# Mutating a helical minibinder against ParB

The target is from the chromosome partitioning protein ParB of Eubacteriales: MDEGRIALTPAVELSYLTHEEQQALLNEIEYADATPSLSQAQRLRGFSRQGRLNADVIFAVMSEEKANQKEQIRFPKEEIQKYFPKSYTGKDMQNTILKLLEKWQRQRERNAREER

The starting design is a 93-residue minibinder: HEEEEEEAVLEFRILIREQKRRVRRRHRRGMRGLQRLFRELKQEIRAQHGDGGEEERQMLRLLRVVFRAMMKDMRRRFRRRMRLLEELEEELS

Here is the predicted structure of the unmutated complex.
Amino acid sequence: MDEGRIALTPAVELSYLTHEEQQALLNEIEYADATPSLSQAQRLRGFSRQGRLNADVIFAVMSEEKANQKEQIRFPKEEIQKYFPKSYTGKDMQNTILKLLEKWQRQRERNAREER
Amino acid sequence: HEEEEEEAVLEFRILIREQKRRVRRRHRRGMRGLQRLFRELKQEIRAQHGDGGEEERQMLRLLRVVFRAMMKDMRRRFRRRMRLLEELEEELS
Repeated sequence: MDEGRIALTPAVELSYLTHEEQQALLNEIEYADATPSLSQAQRLRGFSRQGRLNADVIFAVMSEEKANQKEQIRFPKEEIQKYFPKSYTGKDMQNTILKLLEKWQRQRERNAREER
Repeated sequence: HEEEEEEAVLEFRILIREQKRRVRRRHRRGMRGLQRLFRELKQEIRAQHGDGGEEERQMLRLLRVVFRAMMKDMRRRFRRRMRLLEELEEELS
């Protein structure tokens, strides 16, 4: 006979997952930019009791009822377009900026190797 | 029964706090890396245009707008990630 706690919350339900399941859940929360609802947390716990909860199931359950839209990097197009040829689409400008970020990432990795 | 629930809650709270520390560390490293790239690109623009003319000033203004937007986005994402973890932690109280 189960005695429920008065203030049942998603976090309390999630506290019953195994350590490995909780770590996978926290990583998915970061990826999805959302916490599970109570109904999602209860379903996750159900799968955990059956020994069937893994990262793929966590992703599937949390993807079914997204409460939040994914955030994107936004640039003020009107302020940026004037520095690119008029023929540049938003995609062309995005690709140029992404190449800058790739250069940054390669420099980070090179610096980490040199700090040996 | 109550001891087991309290222990599970405490262990999950500890894991959440560890996740918060990881999120902070990744954010700081990302910000430092972006700032280094910004400095390097500024130097390249100045080396390429050299004379302090209007073209150089336009390129530096563009670079500043782009990197300011990137920094704002990184900070917004960081605050959101921390807020989600803090809310989860509060639910255990």

The binder's first helix lies along a target surface that includes Ser15, Gln22, Gln23, Leu26 and Glu30. Its second helix reaches target Phe75, Ile73, Asp33 and Ala11. All structures and changes in binding described here come from calculation rather than experiment. Each variant is compared with the parent, the best design up to that point.

## 1. Gln19Phe and Leu92Ala

With Gln19Phe and Leu92Ala, predicted binding is reduced. Binder Gln19 hydrogen-bonds to target Gln23 and Glu30, which a phenyl ring cannot do. Shortening binder Leu92 also gives up nearly all its contact with target Ala11 and Val12. Either loss could matter.

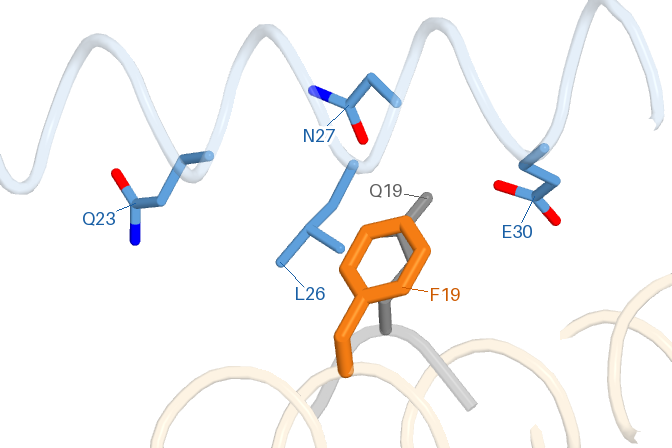
Gln19Phe beside target Gln23, Leu26, Asn27 and Glu30, with the old side chain gray, the new one orange and target residues blue. Dashes in these pictures mark polar contacts in a single prediction; a bond that most other predictions lack is treated as absent in the text.

## 2. Arg61Leu and Asp73Glu

Arg61Leu and Asp73Glu leave predicted binding essentially unchanged. The leucine makes fuller contact with target Tyr83, while glutamate rests against target Ile73 as aspartate did. The starting design remains the parent.

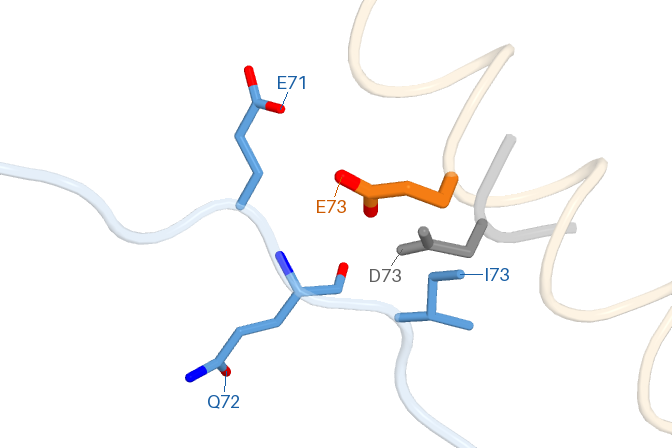
Asp73Glu with target Glu71, Gln72 and Ile73.

## 3. Glu40Gln and Asp73His

The calculation favors Glu40Gln with Asp73His. Binder position 40 stays clear of the target, but His73 touches target Glu71 as well as Ile73. Removing a negative charge near a glutamate may help, although neither mutation is tested alone. Binder Gln19 also gains a hydrogen bond to target Asn27. This variant becomes the parent.

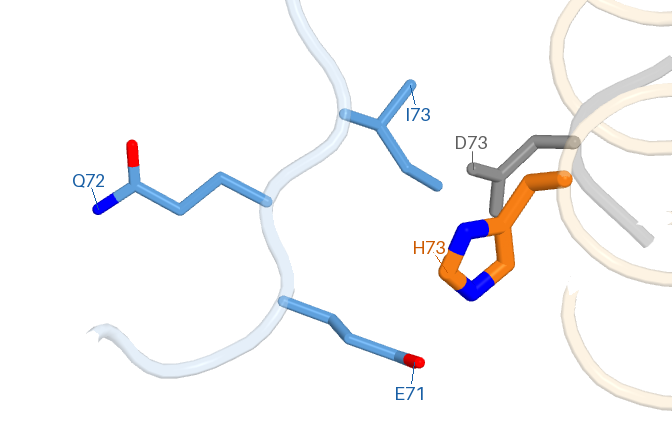
Asp73His with target Glu71, Gln72 and Ile73.

## 4. Leu15Ala, Gln58Lys, Arg77Gln and Glu91Arg

Together, Leu15Ala, Gln58Lys, Arg77Gln and Glu91Arg are strongly disfavored by the calculation. No reliable complex emerges, so only the old contacts can guide us. Binder Leu15 sits among target His19, Gln22, Gln23 and Leu26, a space alanine would fill poorly. Binder Glu91 hydrogen-bonds to target Thr9 and the Ala11 backbone, an arrangement arginine might disturb.

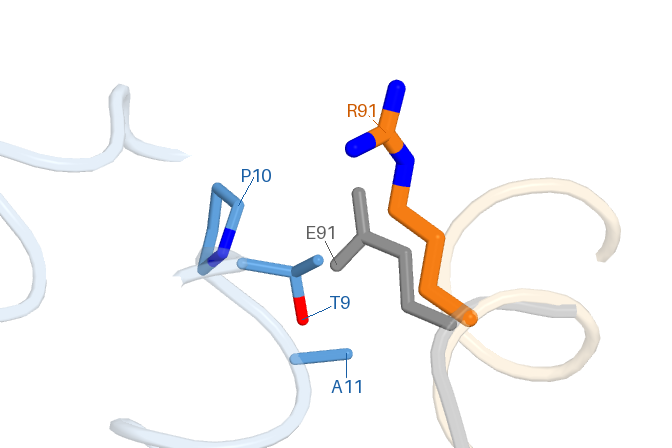
Glu91Arg with target Thr9, Pro10 and Ala11.

## 5. Leu15Pro and Leu85Ile

Predicted binding falls sharply with Leu15Pro and Leu85Ile, and the binder's placement becomes uncertain. Binder Leu85 only grazes target Leu26, so proline is the likelier cause. It removes a well-seated leucine and lacks the backbone NH that a helix needs.

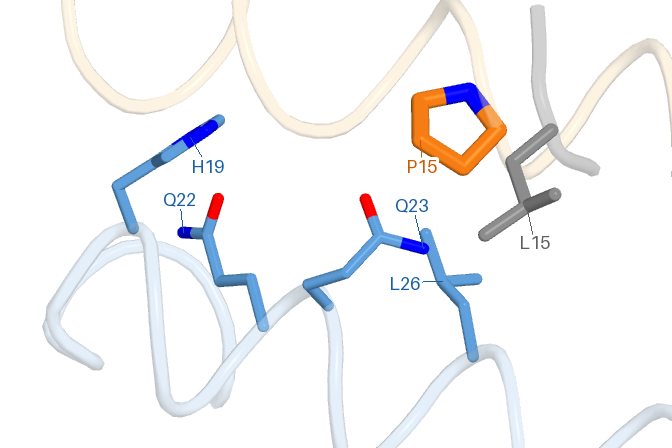
Leu15Pro with target His19, Gln22, Gln23 and Leu26.

## 6. Glu5Asp, Phe12Tyr, Arg77Gln and Arg80Met

The variant carrying Glu5Asp, Phe12Tyr, Arg77Gln and Arg80Met is heavily disfavored, with no dependable modelled pose. Binder Phe12 nestles among target Ala11, Leu14, Ser15, Gln22 and Leu26, where an added hydroxyl may not fit. Methionine also cannot reproduce the salt bridges from binder Arg80 to target Asp33 and Glu71.

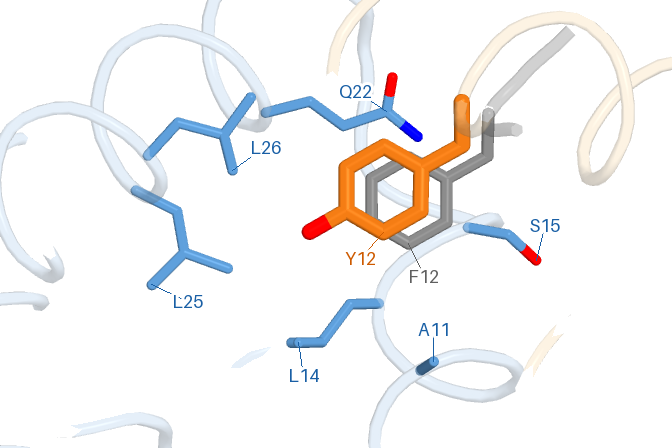
Phe12Tyr with target Ala11, Leu14, Ser15, Gln22, Leu25 and Leu26.

## 7. Gln19Lys and Arg26Asn

Gln19Lys and Arg26Asn reduce predicted binding. The lysine forms a salt bridge to target Glu30, but the shorter asparagine loses the one Arg26 made. Target Gln23 also loses its hydrogen bonds from binder positions 19 and 22. The new ion pair apparently does not compensate.

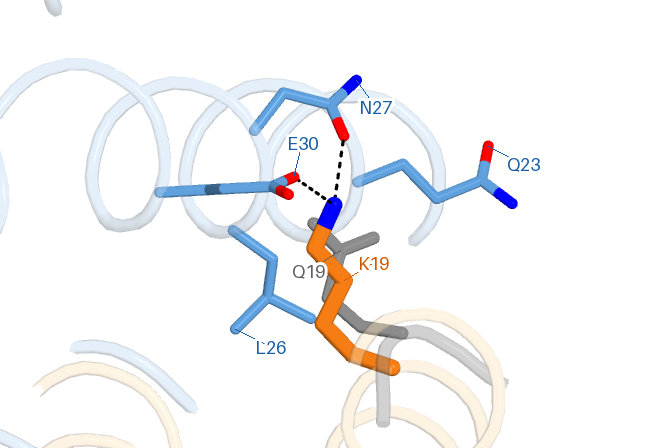
Gln19Lys with target Gln23, Leu26, Asn27 and Glu30.

## 8. Arg36Lys, Leu37Ile, Arg81His and Leu88Ile

Combining Arg36Lys, Leu37Ile, Arg81His and Leu88Ile greatly reduces predicted binding. Binder position 37 loses contact with target Trp104, and position 88 with target Ala11. Isoleucine branches closer to the backbone than leucine, so it need not reach the same surfaces. Binder His81 also lacks the arginine's salt bridges to target Glu30 and Asp33.

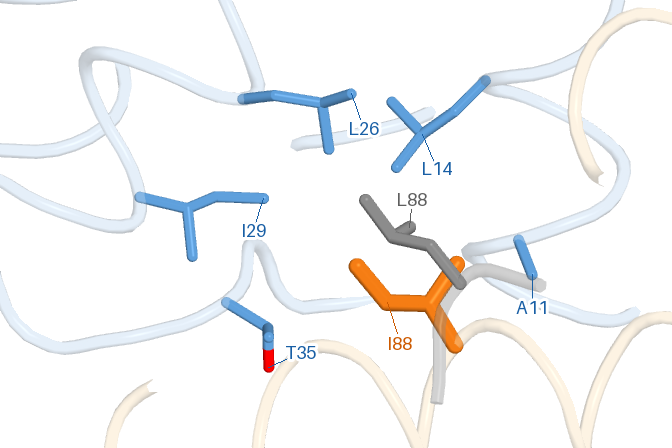
Leu88Ile with target Ala11, Leu14, Leu26, Ile29 and Thr35.

## 9. Arg26Tyr and Arg77Gln

Arg26Tyr with Arg77Gln is strongly disfavored, and the calculation cannot place the binder with confidence. Tyrosine removes the positive charge paired with target Glu30. Binder Arg77 only brushes target Glu71, yet all three variants containing Arg77Gln fare very poorly, so that mutation may contribute too.

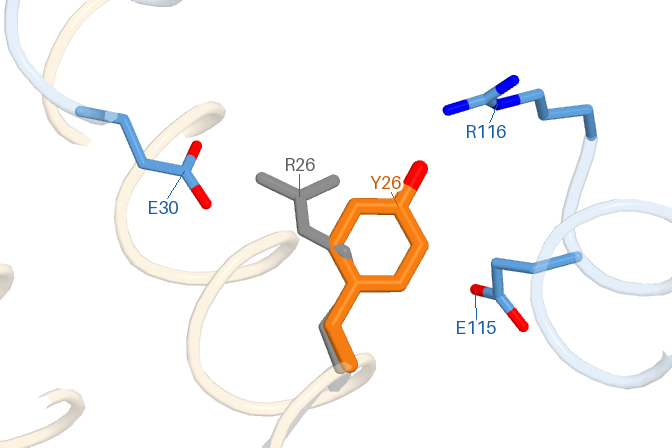
Arg26Tyr with target Glu30, Glu115 and Arg116.

## 10. Gln19Leu, Gln58Val, Val65Gly and Glu91Gln

For Gln19Leu, Gln58Val, Val65Gly and Glu91Gln, predicted binding is much reduced and the pose is unresolved. Leucine cannot make the hydrogen bonds of binder Gln19. Glycine removes the side chain touching target Ile80 and Tyr83 and may loosen the helix. The effect of Glu91Gln cannot be separated from these changes.

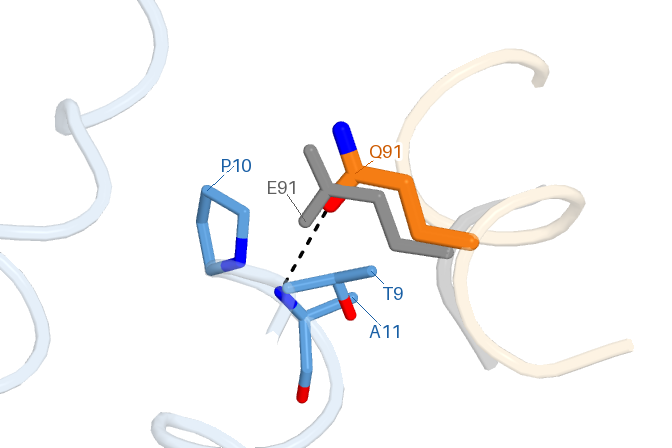
Glu91Gln with target Thr9, Pro10 and Ala11.

## 11. His49Tyr, Ala69Ile, Arg81Leu and Glu91Gln

His49Tyr, Ala69Ile, Arg81Leu and Glu91Gln together improve predicted binding. Binder Ile69 offers target Phe75 more nonpolar surface than alanine, while Leu81 trades salt bridges for contact with target Ile29. Binder Arg77 gains a hydrogen bond to the backbone of target Glu30, Gln91 keeps one to that of Ala11, and Tyr49 makes no lasting contact.

Better hydrophobic packing is a plausible explanation, and Glu91Gln is evidently tolerated in this setting. All four mutations pass into the new parent.

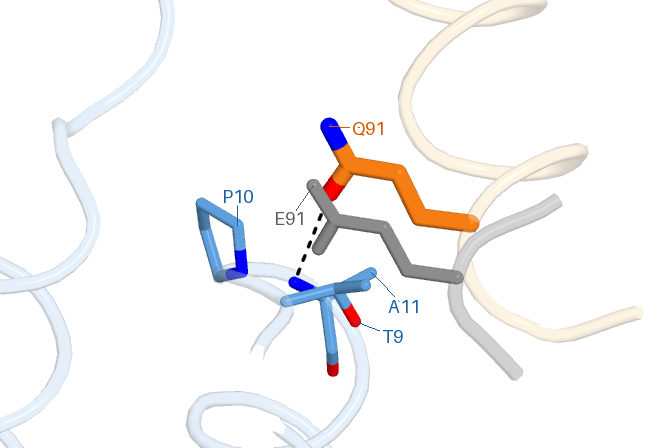
Glu91Gln beside target Thr9, Pro10 and Ala11.

## 12. Arg22Leu and Val65Met

The calculation disfavors Arg22Leu with Val65Met. Methionine keeps the valine's contact with target Tyr83, but leucine loses the arginine's hydrogen bond to target Gln23. Binder Gln19 also loses its bonds to target Gln23 and Asn27, suggesting that these polar contacts support one another.

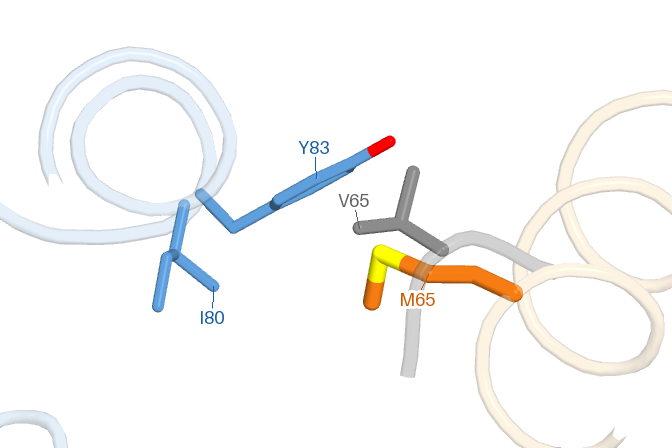
Val65Met with target Ile80 and Tyr83.

## 13. Glu5Tyr and Phe12Met

Predicted binding is reduced by Glu5Tyr and Phe12Met. Binder position 5 shifts from target Tyr16 to Ile6. Methionine retains target Leu14, Ser15 and Gln22 but loses Ala11 and Leu26, so a flexible chain seems to fill this space less well than a ring.

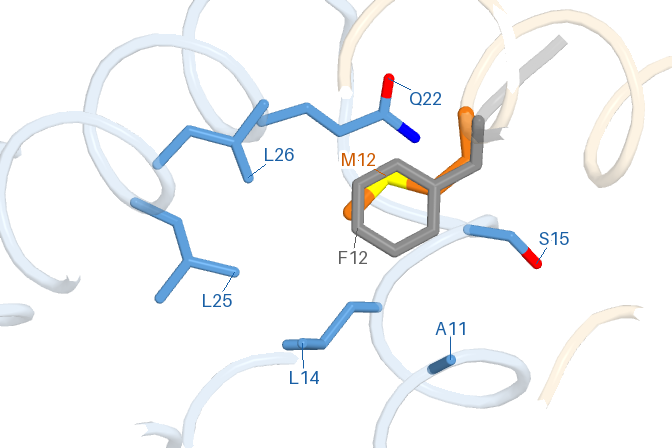
Phe12Met with target Ala11, Leu14, Ser15, Gln22, Leu25 and Leu26.

## 14. Val9Ile and Arg26Lys

Val9Ile and Arg26Lys make little difference to predicted binding, and the parent is retained. Binder position 9 still only skims target Ser15. Lysine loses a salt bridge to target Glu115 but keeps the one to Glu30, suggesting that either long, positive side chain can serve.

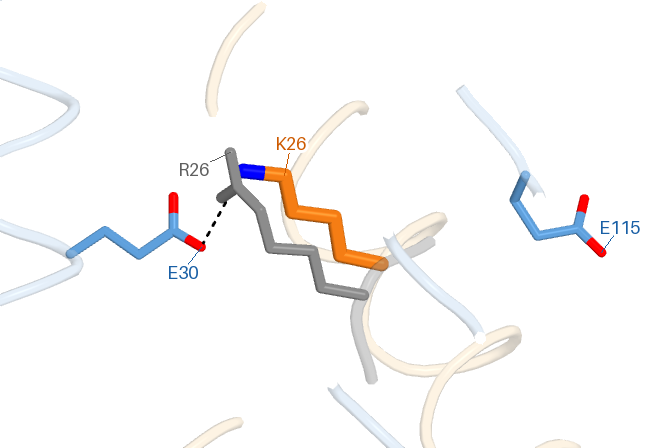
Arg26Lys with target Glu30 and Glu115.

## 15. Phe12His and Arg26Lys

Phe12His with Arg26Lys is strongly disfavored and yields no trustworthy pose. Because the previous variant tolerates Arg26Lys, suspicion falls on histidine. Its smaller, more polar ring probably suits the surface around target Ala11, Leu14 and Leu26 poorly.

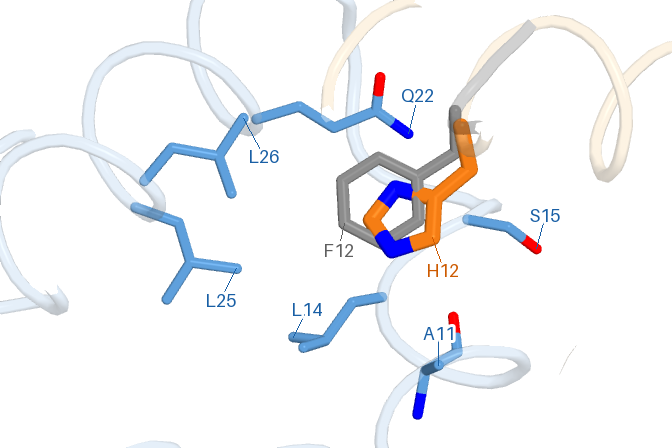
Phe12His, laid onto the parent's pose, with target Ala11, Leu14, Ser15, Gln22, Leu25 and Leu26.

## 16. His1Ser and Ala8Arg

With His1Ser and Ala8Arg, predicted binding is improved. Binder Ala8 merely touches target Ser15, whereas arginine lies against both Ser15 and Tyr16 and hydrogen-bonds to each. Binder Glu5 gives up its own contact with target Tyr16. Position 1 stays off the target, so arginine is the likelier source of the gain. Both mutations are kept.

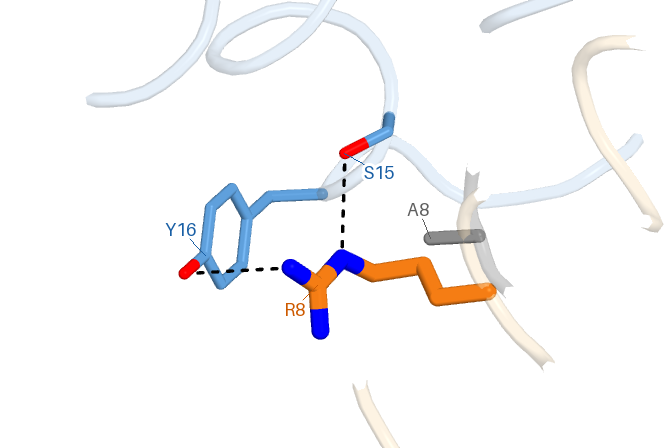
Ala8Arg with target Ser15 and Tyr16.

## What the predictions favor

The best design carries the mutations of variants 3, 11 and 16, and its predicted binding is far better than at the start: SEEEEEERVLEFRILIREQKRRVRRRHRRGMRGLQRLFRQLKQEIRAQYGDGGEEERQMLRLLRVVFRIMMKHMRRRFRRLMRLLEELEEQLS

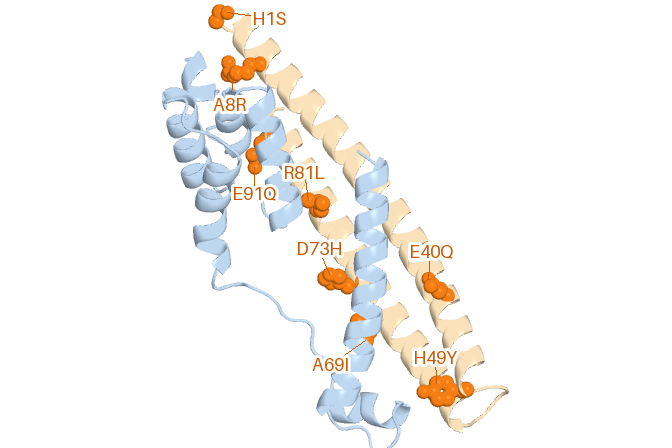
The final complex, with the target pale blue, the binder pale orange and side chains that differ from the start as orange spheres.

On the binder's first helix, the predictions favor Phe12 and Leu15 as nonpolar anchors around target Leu14, Gln22 and Leu26. Polar partners flank them: binder Arg8 for target Ser15 and Tyr16, Gln19 and Arg22 for target Gln23, and arginine or lysine at position 26 for target Glu30.

On the second helix, they favor hydrophobic Ile69, Leu81 and Leu88 against target Phe75, Ile29 and Ala11, respectively. The best design also places His73 beside target Ile73, Arg80 against target Asp33, and Gln91 at the backbone of target Ala11.

Most of these preferences are inferred from combined mutations. With that caution, the predictions argue against replacing binder Phe12 or Leu15, stripping hydrogen-bonding groups from positions 19 and 22, removing positive charge at 26, 77 or 80, and putting proline or glycine into the contacting helices.